# Substitutions in an antibody against a bacterial four-helix bundle protein

The starting design is an antibody Fv that sits across a helical face and an adjoining loop of its target, a bacterial four-helix bundle protein.

Target: MFGFERLNLWKKSMSFVEEIYKISKSFPKEETFGVKMQIRRASISIVLNIAEGSGRKSKKEFSHFLTMAYGSLCEVISLLKICLTQKYISNKVYIKLYEKGEEIAKMLSGTKSKIFHSQLSTLNSKYKTSISQLSTLNSKLK

Starting design: VH: EVQLVESGGGLVQPGGSLRLSCAASGFNIRYSIIHWVRQAPGKGLEWVASIEPFFGDTYYADSVKGRFTISADTSKNTAYLQMNSLRAEDTAVYYCARGVPGTPDIYWGQGTLVTVSS VL: DIQMTQSPSSLSASVGDRVTITCRASQSVSSYLAWYQQKPGKAPKLLIYSASSLASGVPSRFSGSRSGTDFTLTISSLQPEDFATYYCQQLKSAPATFGQGTKVEIK

Folding the sequences together gives this model.
């Protein structure tokens, strides 16, 4: 079960990276090392953190990498908003990618929730990740 | 630890060729951006070329377009700069560097000297 | 291409002095600007990224700021180890151009 969810998470994240590459190919020369490379690198970091975490034997380490993957996802979403404001992408493209990002965020939260549930007796307090960053996605992440 | 080690510099006559290597360790170049930056003796820094190995995209300064080719072999974790039709003004220490602009993760190698002289 | 005009080209200062170095972009680079320190015979070292963010392990006496297309590197209290050449680099468009450099000499 957990391995299957990691495979879906990996596949969705890879699809997201490919979409970021496609939309960024036509970014203007003025953004070559600016938004273009920043968004591409941040998207790859999502996949890297998922992969690194999935190879760890410690559930605590895995949860840490999933938190870092979420941080990279937030970076991509922020950069997509900049791209929209600069008119590098259409509103339709922005909404599409925002929704794909929300799906990945839900999968990250679900995986962390399974880890947290198994460690509940030792981690009586709240999630270590910012509860405010996850609260708006609460109905679809849980 | 992130390390970048350049090699392949040397003395070459005008019109000649050299291939520089940038052997990386402590990270996977497939998921990074690799740059070549050069510095002529007593002069400032000049960006030369960049590669995104994951996507395969390359970028060149106008001064080297058509003469230099940046590449990467991810199986060897090594980037290359093939320099053809070398000119005296290409004489410089060549650095490879890793990093995404706007991040703190920018690392430089020690450089390799290329001398183009008759 | 975006030209980076750095000033001064050199300066002499005493230990403890406040030093400022400026870099002007010929057009907007947003905050995509880095500052580097280079000592003789060594590779450049990152000091400041994103115009004003201090790189890891860099002393707090270094700071960067932006006003439009003008960028400033400040050393609040110059130390003997700060003798070096400093470069700005815009990191928005290709080519990723550098300023000409500023040599800081300790009196």
């Amino acid at each position: 079960m957990f391995g299957f969810e990691r495979l879906n998470l990996w596949k969705k994240s890879m699809s997201f990276v490919e979409e970021i590459y496609k939309i960024s190919k036509s970014f203007p020369k003025e953004e070559t090392f600016g938004v273009k490379m920043q968004i591409r690198r941040a998207s790859i970091s999502i996949v890297l953190n998922i992969a690194e975490g999935s190879g760890r034997k410690s559930k605590k380490e895995f949860s840490h990498f999933l938190t870092m993957a979420y941080g990279s996802l937030c970076e991509v979403i922020s950069l997509l908003k900049i791209c929209l404001t600069q008119k590098y992408i259409s509103n339709k493209v922005y909404i599409k990618l925002y929704e794909k990002g929300e799906e990945i965020a839900k999968m990250l939260s679900g995986t962390k929730s399974k880890i947290f549930h198994s460690q509940l007796s030792t981690l009586n307090s709240k999630y270590k990740t910012s509860i405010s960053q996850l609260s708006t996605l609460n109905s679809k992440l849980k | 630890e992130v390390q970048l080690v350049e090699s392949g510099g040397g003395l070459v006559q005008p019109g000649g060729s050299l291939r520089l290597s940038c052997a990386a360790s402590g990270f996977n170049i497939r998921y990074s951006i690799i740059h070549w930056v050069r510095q002529a003796p007593g002069k400032g820094l000049e960006w030369v070329a960049s590669i995104e190995p994951f996507f395969g995209d390359t970028y060149y300064a106008d001064s080297v377009k058509g003469r230099f080719t940046i590449s990467a072999d991810t199986s060897k974790n090594t980037a290359y700069l093939q320099m053809n039709s070398l000119r005296a003004e290409d004489t410089a220490v060549y650095y490879c560097a890793r990093g995404v602009p706007g991040t703190p993760d920018i690392y430089w190698g020690q450089g390799t000297l290329v001398t183009v002289s008759s | 291409d975006i030209q980076m005009t750095q000033s001064p080209s050199s300066l002499s200062a005493s230990v403890g002095d406040r030093v400022t170095i400026t870099c002007r972009a010929s057009q907007s680079v947003s905050s995509y600007l880095a500052w580097y320190q280079q000592k003789p015979g060594k590779a450049p070292k990152l000091l400041i990224y994103s115009a004003s963010s201090l790189a890891s392990g860099v002393p707090s006496r270094f700071s960067g700021s932006r006003s439009g297309t003008d960028f400033t590197l400040t050393i609040s209290s110059l130390q003997p180890e700060d003798f070096a050449t400093y470069y700005c680099q815009q990191l928005k468009s290709a080519p990723a151009t550098f300023g000409q450099g500023t040599k800081v000499e300790i009196k």

Antibody residues are marked HC (heavy chain) or LC (light chain) and numbered sequentially along each chain. All structures and outcomes here come from computational prediction, and none is measured.

HC Y31, F54 and F55 cover a hydrophobic patch formed by target V17, Y21, I44 and L48, while HC E52 and D57 form salt bridges with target R40. Both chains surround target F33 in the loop, and CDR-L3 hydrogen-bonds to that loop's backbone. Each variant is built on the incumbent, the best design so far, and compared with it.

## HC V100P/D105E

What do a proline and a longer acid do in CDR-H3? The modelled interaction gets stronger, and both substitutions carry forward.

HC P100 gives up valine's contact with target R41, and neither acid at HC 105 steadily touches the target. HC P101 trades a backbone hydrogen bond to target Q38 for packing against target M37, and LC A94 gains a backbone bond with target K29. Proline may favorably restrict the loop, though neither substitution is tested alone.

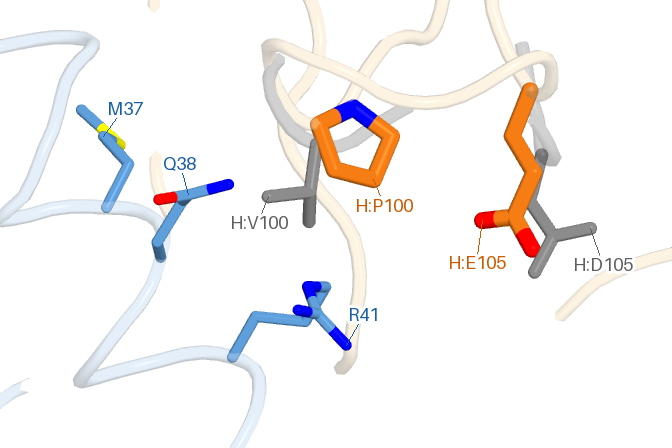
HC V100P/D105E is shown with target M37, Q38 and R41, with old side chains gray, new ones orange and target residues blue. Throughout, dashed lines are the polar contacts of just the one model drawn; the text goes by what most predictions agree on, which may be fewer bonds.

## HC S50L/D57T/Y59N and LC Y32D

How does the design respond to changes across CDR-H2 and CDR-L1? Its modelled interaction becomes far weaker, so the incumbent stays.

The variant cannot be placed reliably, leaving only the old contacts as clues. Threonine lacks the charge that pairs HC D57 with target R40. Also removed are the rings of HC Y59, against target T32 and M37, and LC Y32, against target G34 and Q38. Any of these losses could matter.

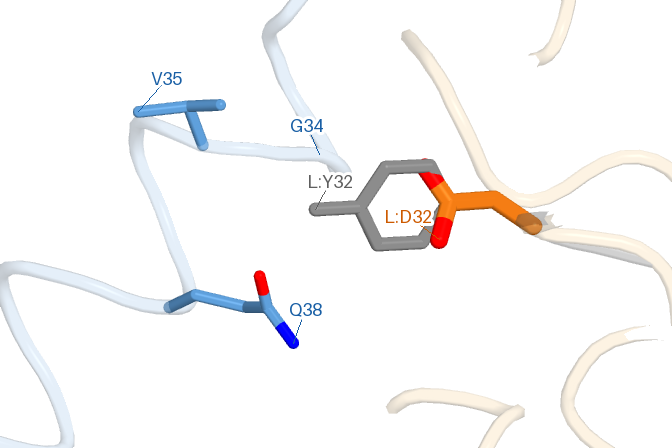
LC Y32D is overlaid on the incumbent's pose beside target G34, V35 and Q38.

## HC E52I and LC K92R

What if an acid turns hydrophobic and a lysine becomes arginine? This pair greatly weakens the modelled interaction and is dropped.

In the incumbent, HC E52 touches target M37 and pairs with target R40, while LC K92 pairs with target E31. Branched isoleucine or arginine's broader tip may fit poorly, but no dependable structure shows which.

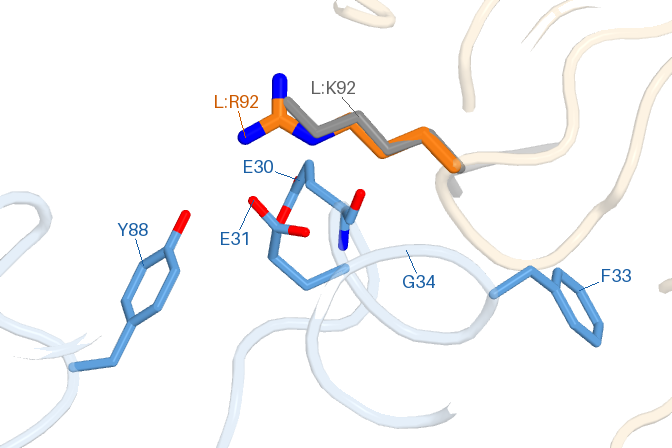
LC K92R is superimposed on the incumbent's pose near target E30, E31, F33 and G34.

## HC E52R and LC S93A

What follows from reversing a charge and removing a hydroxyl? The modelled interaction is much weaker, and the incumbent holds.

Arginine at HC 52 would put a positive charge near target R40, possibly causing repulsion. Alanine cannot reproduce the side-chain hydrogen bond from LC S93 to the backbone of target K29. The variant's own contacts are uncertain.

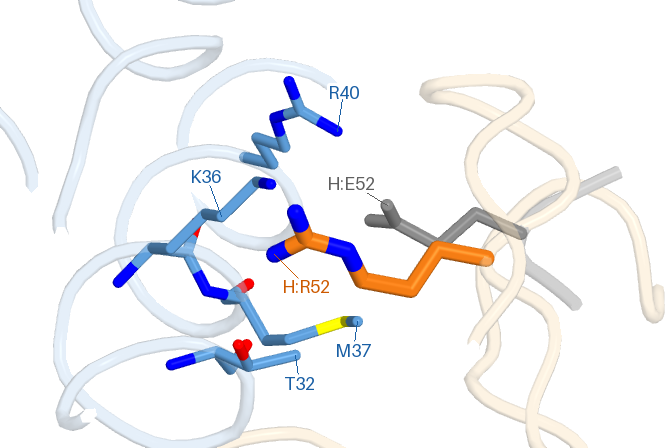
HC E52R is placed on the incumbent's pose with target T32, K36, M37 and R40.

## HC E52Q/P100A

How do a neutral amide in CDR-H2 and an alanine in CDR-H3 fare? They leave the modelled interaction far weaker and are discarded.

Glutamine keeps glutamate's size but cannot form its salt bridge with target R40. HC P100 has no steady contact to lose, so alanine might act by loosening the loop. With no trustworthy pose, both explanations remain open.

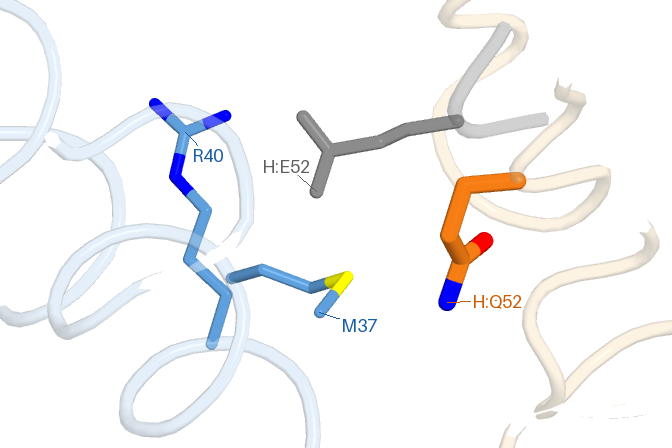
HC E52Q appears beside target M37 and R40.

## HC S50Y and LC Y32W

What happens with larger aromatic side chains on both chains? A much weaker modelled interaction results, leaving the incumbent in place.

Small HC S50 lies against target F33, where tyrosine may cause crowding. Tryptophan changes the shape and hydrogen-bonding options of LC Y32, which bonds to target Q38. The prediction settles on no clear arrangement.

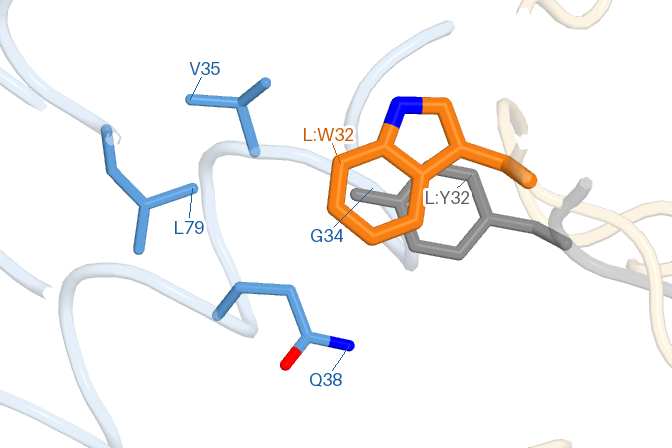
LC Y32W is drawn with target G34, V35, Q38 and L79.

## HC I33L/G99Q

What comes of moving a side-chain branch and replacing a glycine? Together they strengthen the modelled interaction, and this variant becomes the incumbent.

HC L33 keeps isoleucine's contact with target M37 and also reaches target F33, while HC Q99 just grazes target R41. HC P101 shifts from target M37 to L48. Fuller hydrophobic packing may outweigh the loss of polar links from LC D1 and S93 to target K29, although the credit cannot be divided between the substitutions.

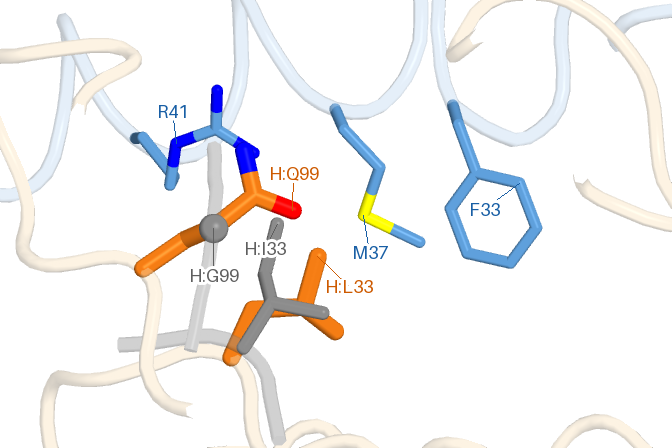
HC I33L/G99Q is shown with target F33, M37 and R41.

## HC E52P/F55L/D57Q/P101F

Where does reworking CDR-H2 along with CDR-H3 lead? The modelled interaction weakens sharply, and nothing is kept.

Both acids facing target R40 disappear, as does the HC F55 ring against target V17 and Y21. Phenylalanine adds bulk where HC P101 meets target I44 and L48. Adding one proline and removing another could also reshape both loops, but no reliable pose confirms this.

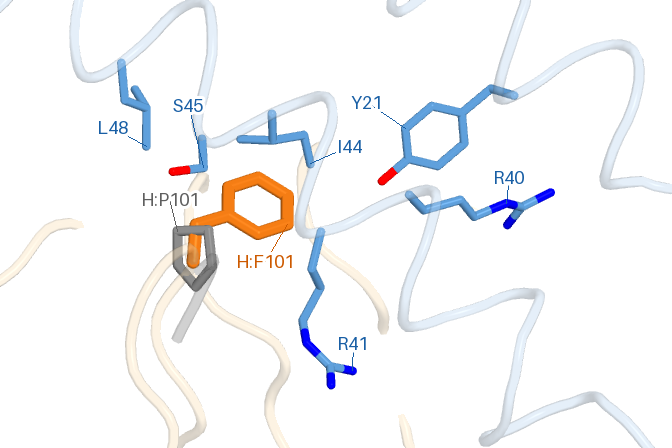
HC P101F is overlaid on the incumbent's pose near target R41, I44, S45 and L48.

## HC L33D/P100V/E105D/I106F

What if HC 100 and 105 revert while an aspartate and a phenylalanine arrive? The variant is set aside, with a far weaker modelled interaction.

Its placement is unresolved, but aspartate would bring charge to where HC L33 meets hydrophobic target F33 and M37, probably at a cost. The other positions have little or no direct contact and could act through loop shape.

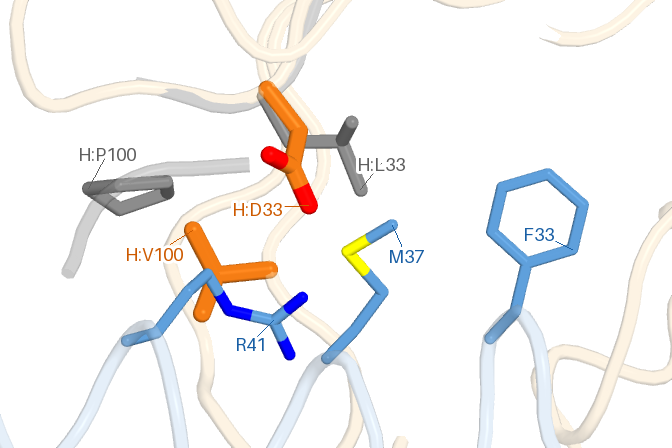
HC L33D/P100V is superimposed on the incumbent's pose with target F33, M37 and R41.

## HC Y31V/P100E/P101I and LC K92S

What is the effect of replacing adjacent prolines and shortening two other side chains? The modelled interaction gets much weaker, and the incumbent remains.

HC Y31 and P101 both rest on target I44 and L48. Valine has less reach than tyrosine, and CDR-H3 may be more flexible without these prolines. That patch could lose its cover, though the new geometry is uncertain.

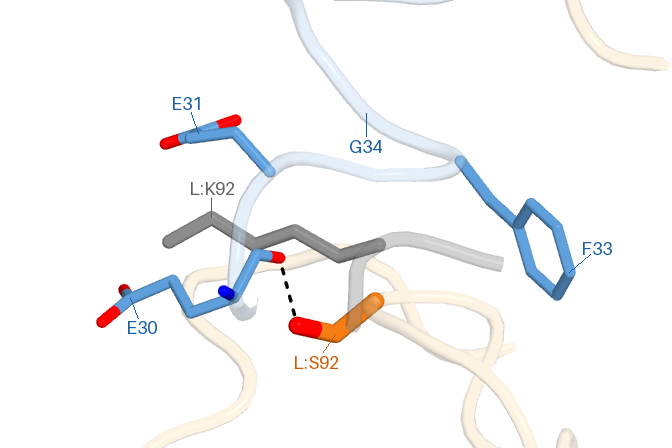
LC K92S appears with target E30, E31, F33 and G34.

## HC Y31H and LC K92M

How do histidine and methionine compare with tyrosine and lysine? They make the modelled interaction far weaker and are not retained.

HC H31 still touches target L48 but loses target I44. LC M92 preserves the backbone bonds to target T32, F33 and G34 and adds contact with target E30. Reduced hydrophobic cover, or lost positive charge beside an acidic loop, may contribute, but these modest contact changes do not fully explain so large a drop.

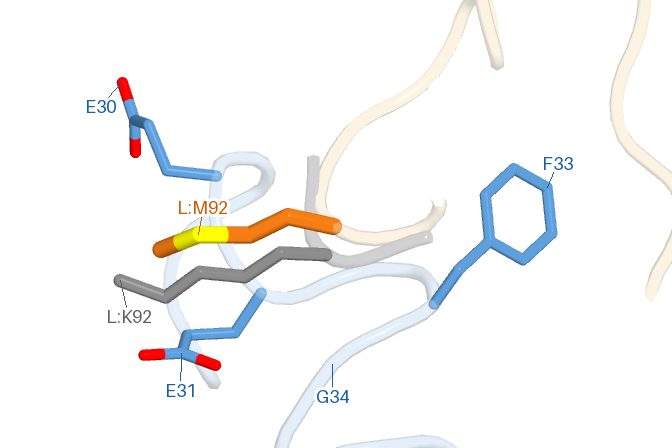
LC K92M is drawn beside target E30, E31, F33 and G34.

## HC I29L/E52Y/P104G and LC V29I

What does a tyrosine in CDR-H2 do alongside a glycine and two conservative swaps? The modelled interaction grows stronger, and all four substitutions enter the incumbent.

HC Y52 gives up the salt bridge to target R40 and lies against target M37, R41 and I44. HC D57 gains a salt bridge with target K36, HC Y59 reaches target F33, and HC Q99 settles against target R41. Position 29 makes no steady target contact in either antibody chain, and HC 104 still only brushes target R41.

The acid at HC 52 is therefore dispensable in this setting. Tyrosine's broad ring may supply packing that isoleucine, arginine, glutamine and proline cannot, although each is tested only with other substitutions.

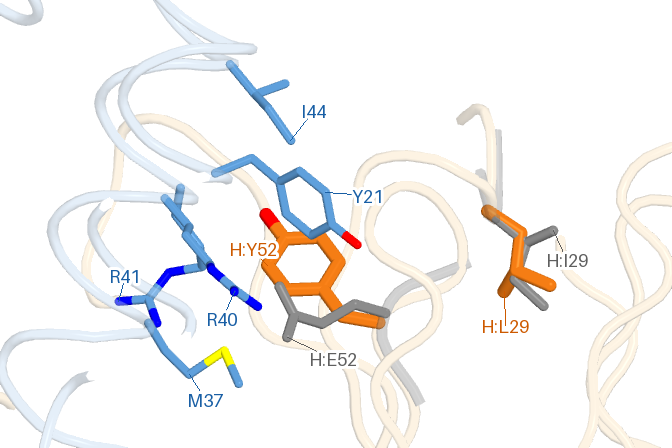
HC E52Y/I29L is shown with target Y21, M37, R40, R41 and I44.

## HC Y31V/P101D and LC L91Y/A96Y

How do two CDR-L3 tyrosines combine with a heavy-chain valine and aspartate? The result is a much weaker modelled interaction, so the incumbent stands.

HC P101 now contacts target R41, I44, S45 and L48. Aspartate may suit this partly hydrophobic surface poorly despite the nearby arginine, especially with the HC Y31 ring gone. Tyrosine at LC 96 could crowd target F33. No dependable pose separates these possibilities.

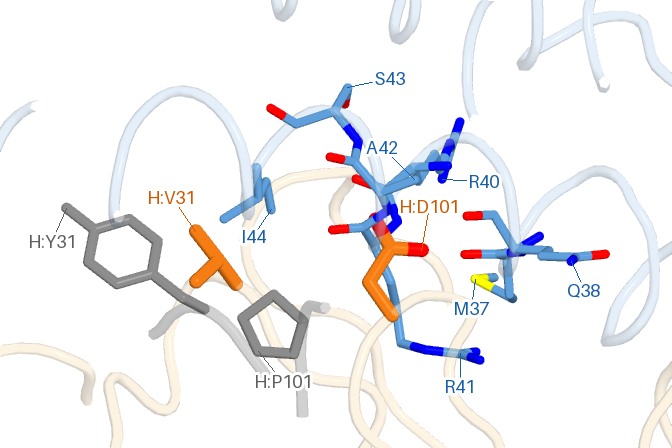
HC P101D/Y31V is placed on the incumbent's pose near target M37, Q38, R40, R41 and I44.

## HC S50D and LC L91R

What happens when each chain gains a charge? The modelled interaction weakens greatly, and neither substitution is adopted.

In the incumbent, HC S50 touches target F33 and LC L91 bonds through its backbone to target G34. Burying charges around the phenylalanine is plausibly costly, though the variant's position is unclear.

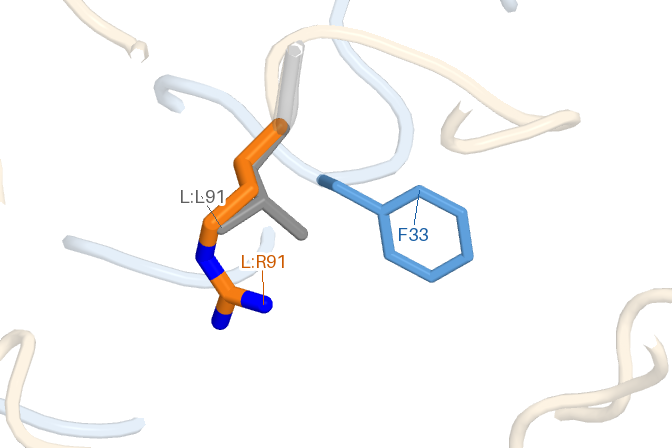
LC L91R is overlaid on the incumbent's pose beside target F33.

## HC I29L/I33L/E52Y/G99Q/V100P/P104G/D105E and LC V29I

The best design overall carries these substitutions. Its modelled interaction is far stronger than the starting design's, and its interface is predicted with confidence.

Final design: VH: EVQLVESGGGLVQPGGSLRLSCAASGFNLRYSLIHWVRQAPGKGLEWVASIYPFFGDTYYADSVKGRFTISADTSKNTAYLQMNSLRAEDTAVYYCARQPPGTGEIYWGQGTLVTVSS VL: DIQMTQSPSSLSASVGDRVTITCRASQSISSYLAWYQQKPGKAPKLLIYSASSLASGVPSRFSGSRSGTDFTLTISSLQPEDFATYYCQQLKSAPATFGQGTKVEIK

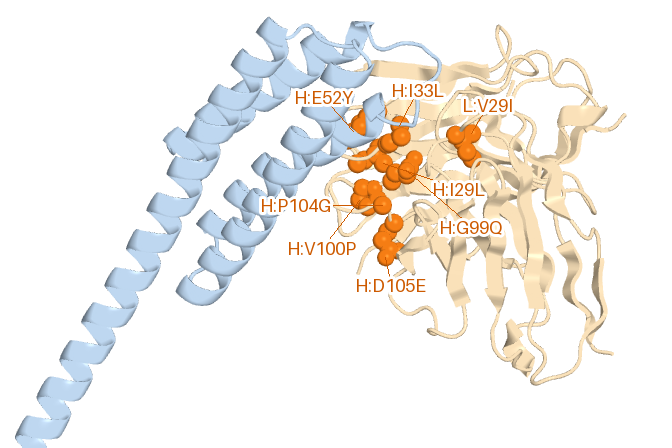
The final complex shows the target in pale blue and the binder in pale orange, with side chains that differ from the start as orange spheres.

## What this target wants from a binder

The predictions favor a snug, uncharged pocket for target F33, lined by HC L33, H35, W47 and Y59, with small side chains at HC 50 and LC 94 and 96. Next to it, the backbone of LC L91 and K92 holds the target loop, and LC Y32 hydrogen-bonds to target V35 and Q38.

On the helices, they favor aromatics at HC 31, 52, 54 and 55 and proline at HC 101, covering the hydrophobic patch and target M37 and R41. An acid at HC 57 complements target K36 and R40.

They argue against adding charge or bulk around target F33, shrinking the contacting aromatics, or replacing HC P100, HC P101 or LC K92. Because every variant combines substitutions, these preferences are firmer for regions than for single residues.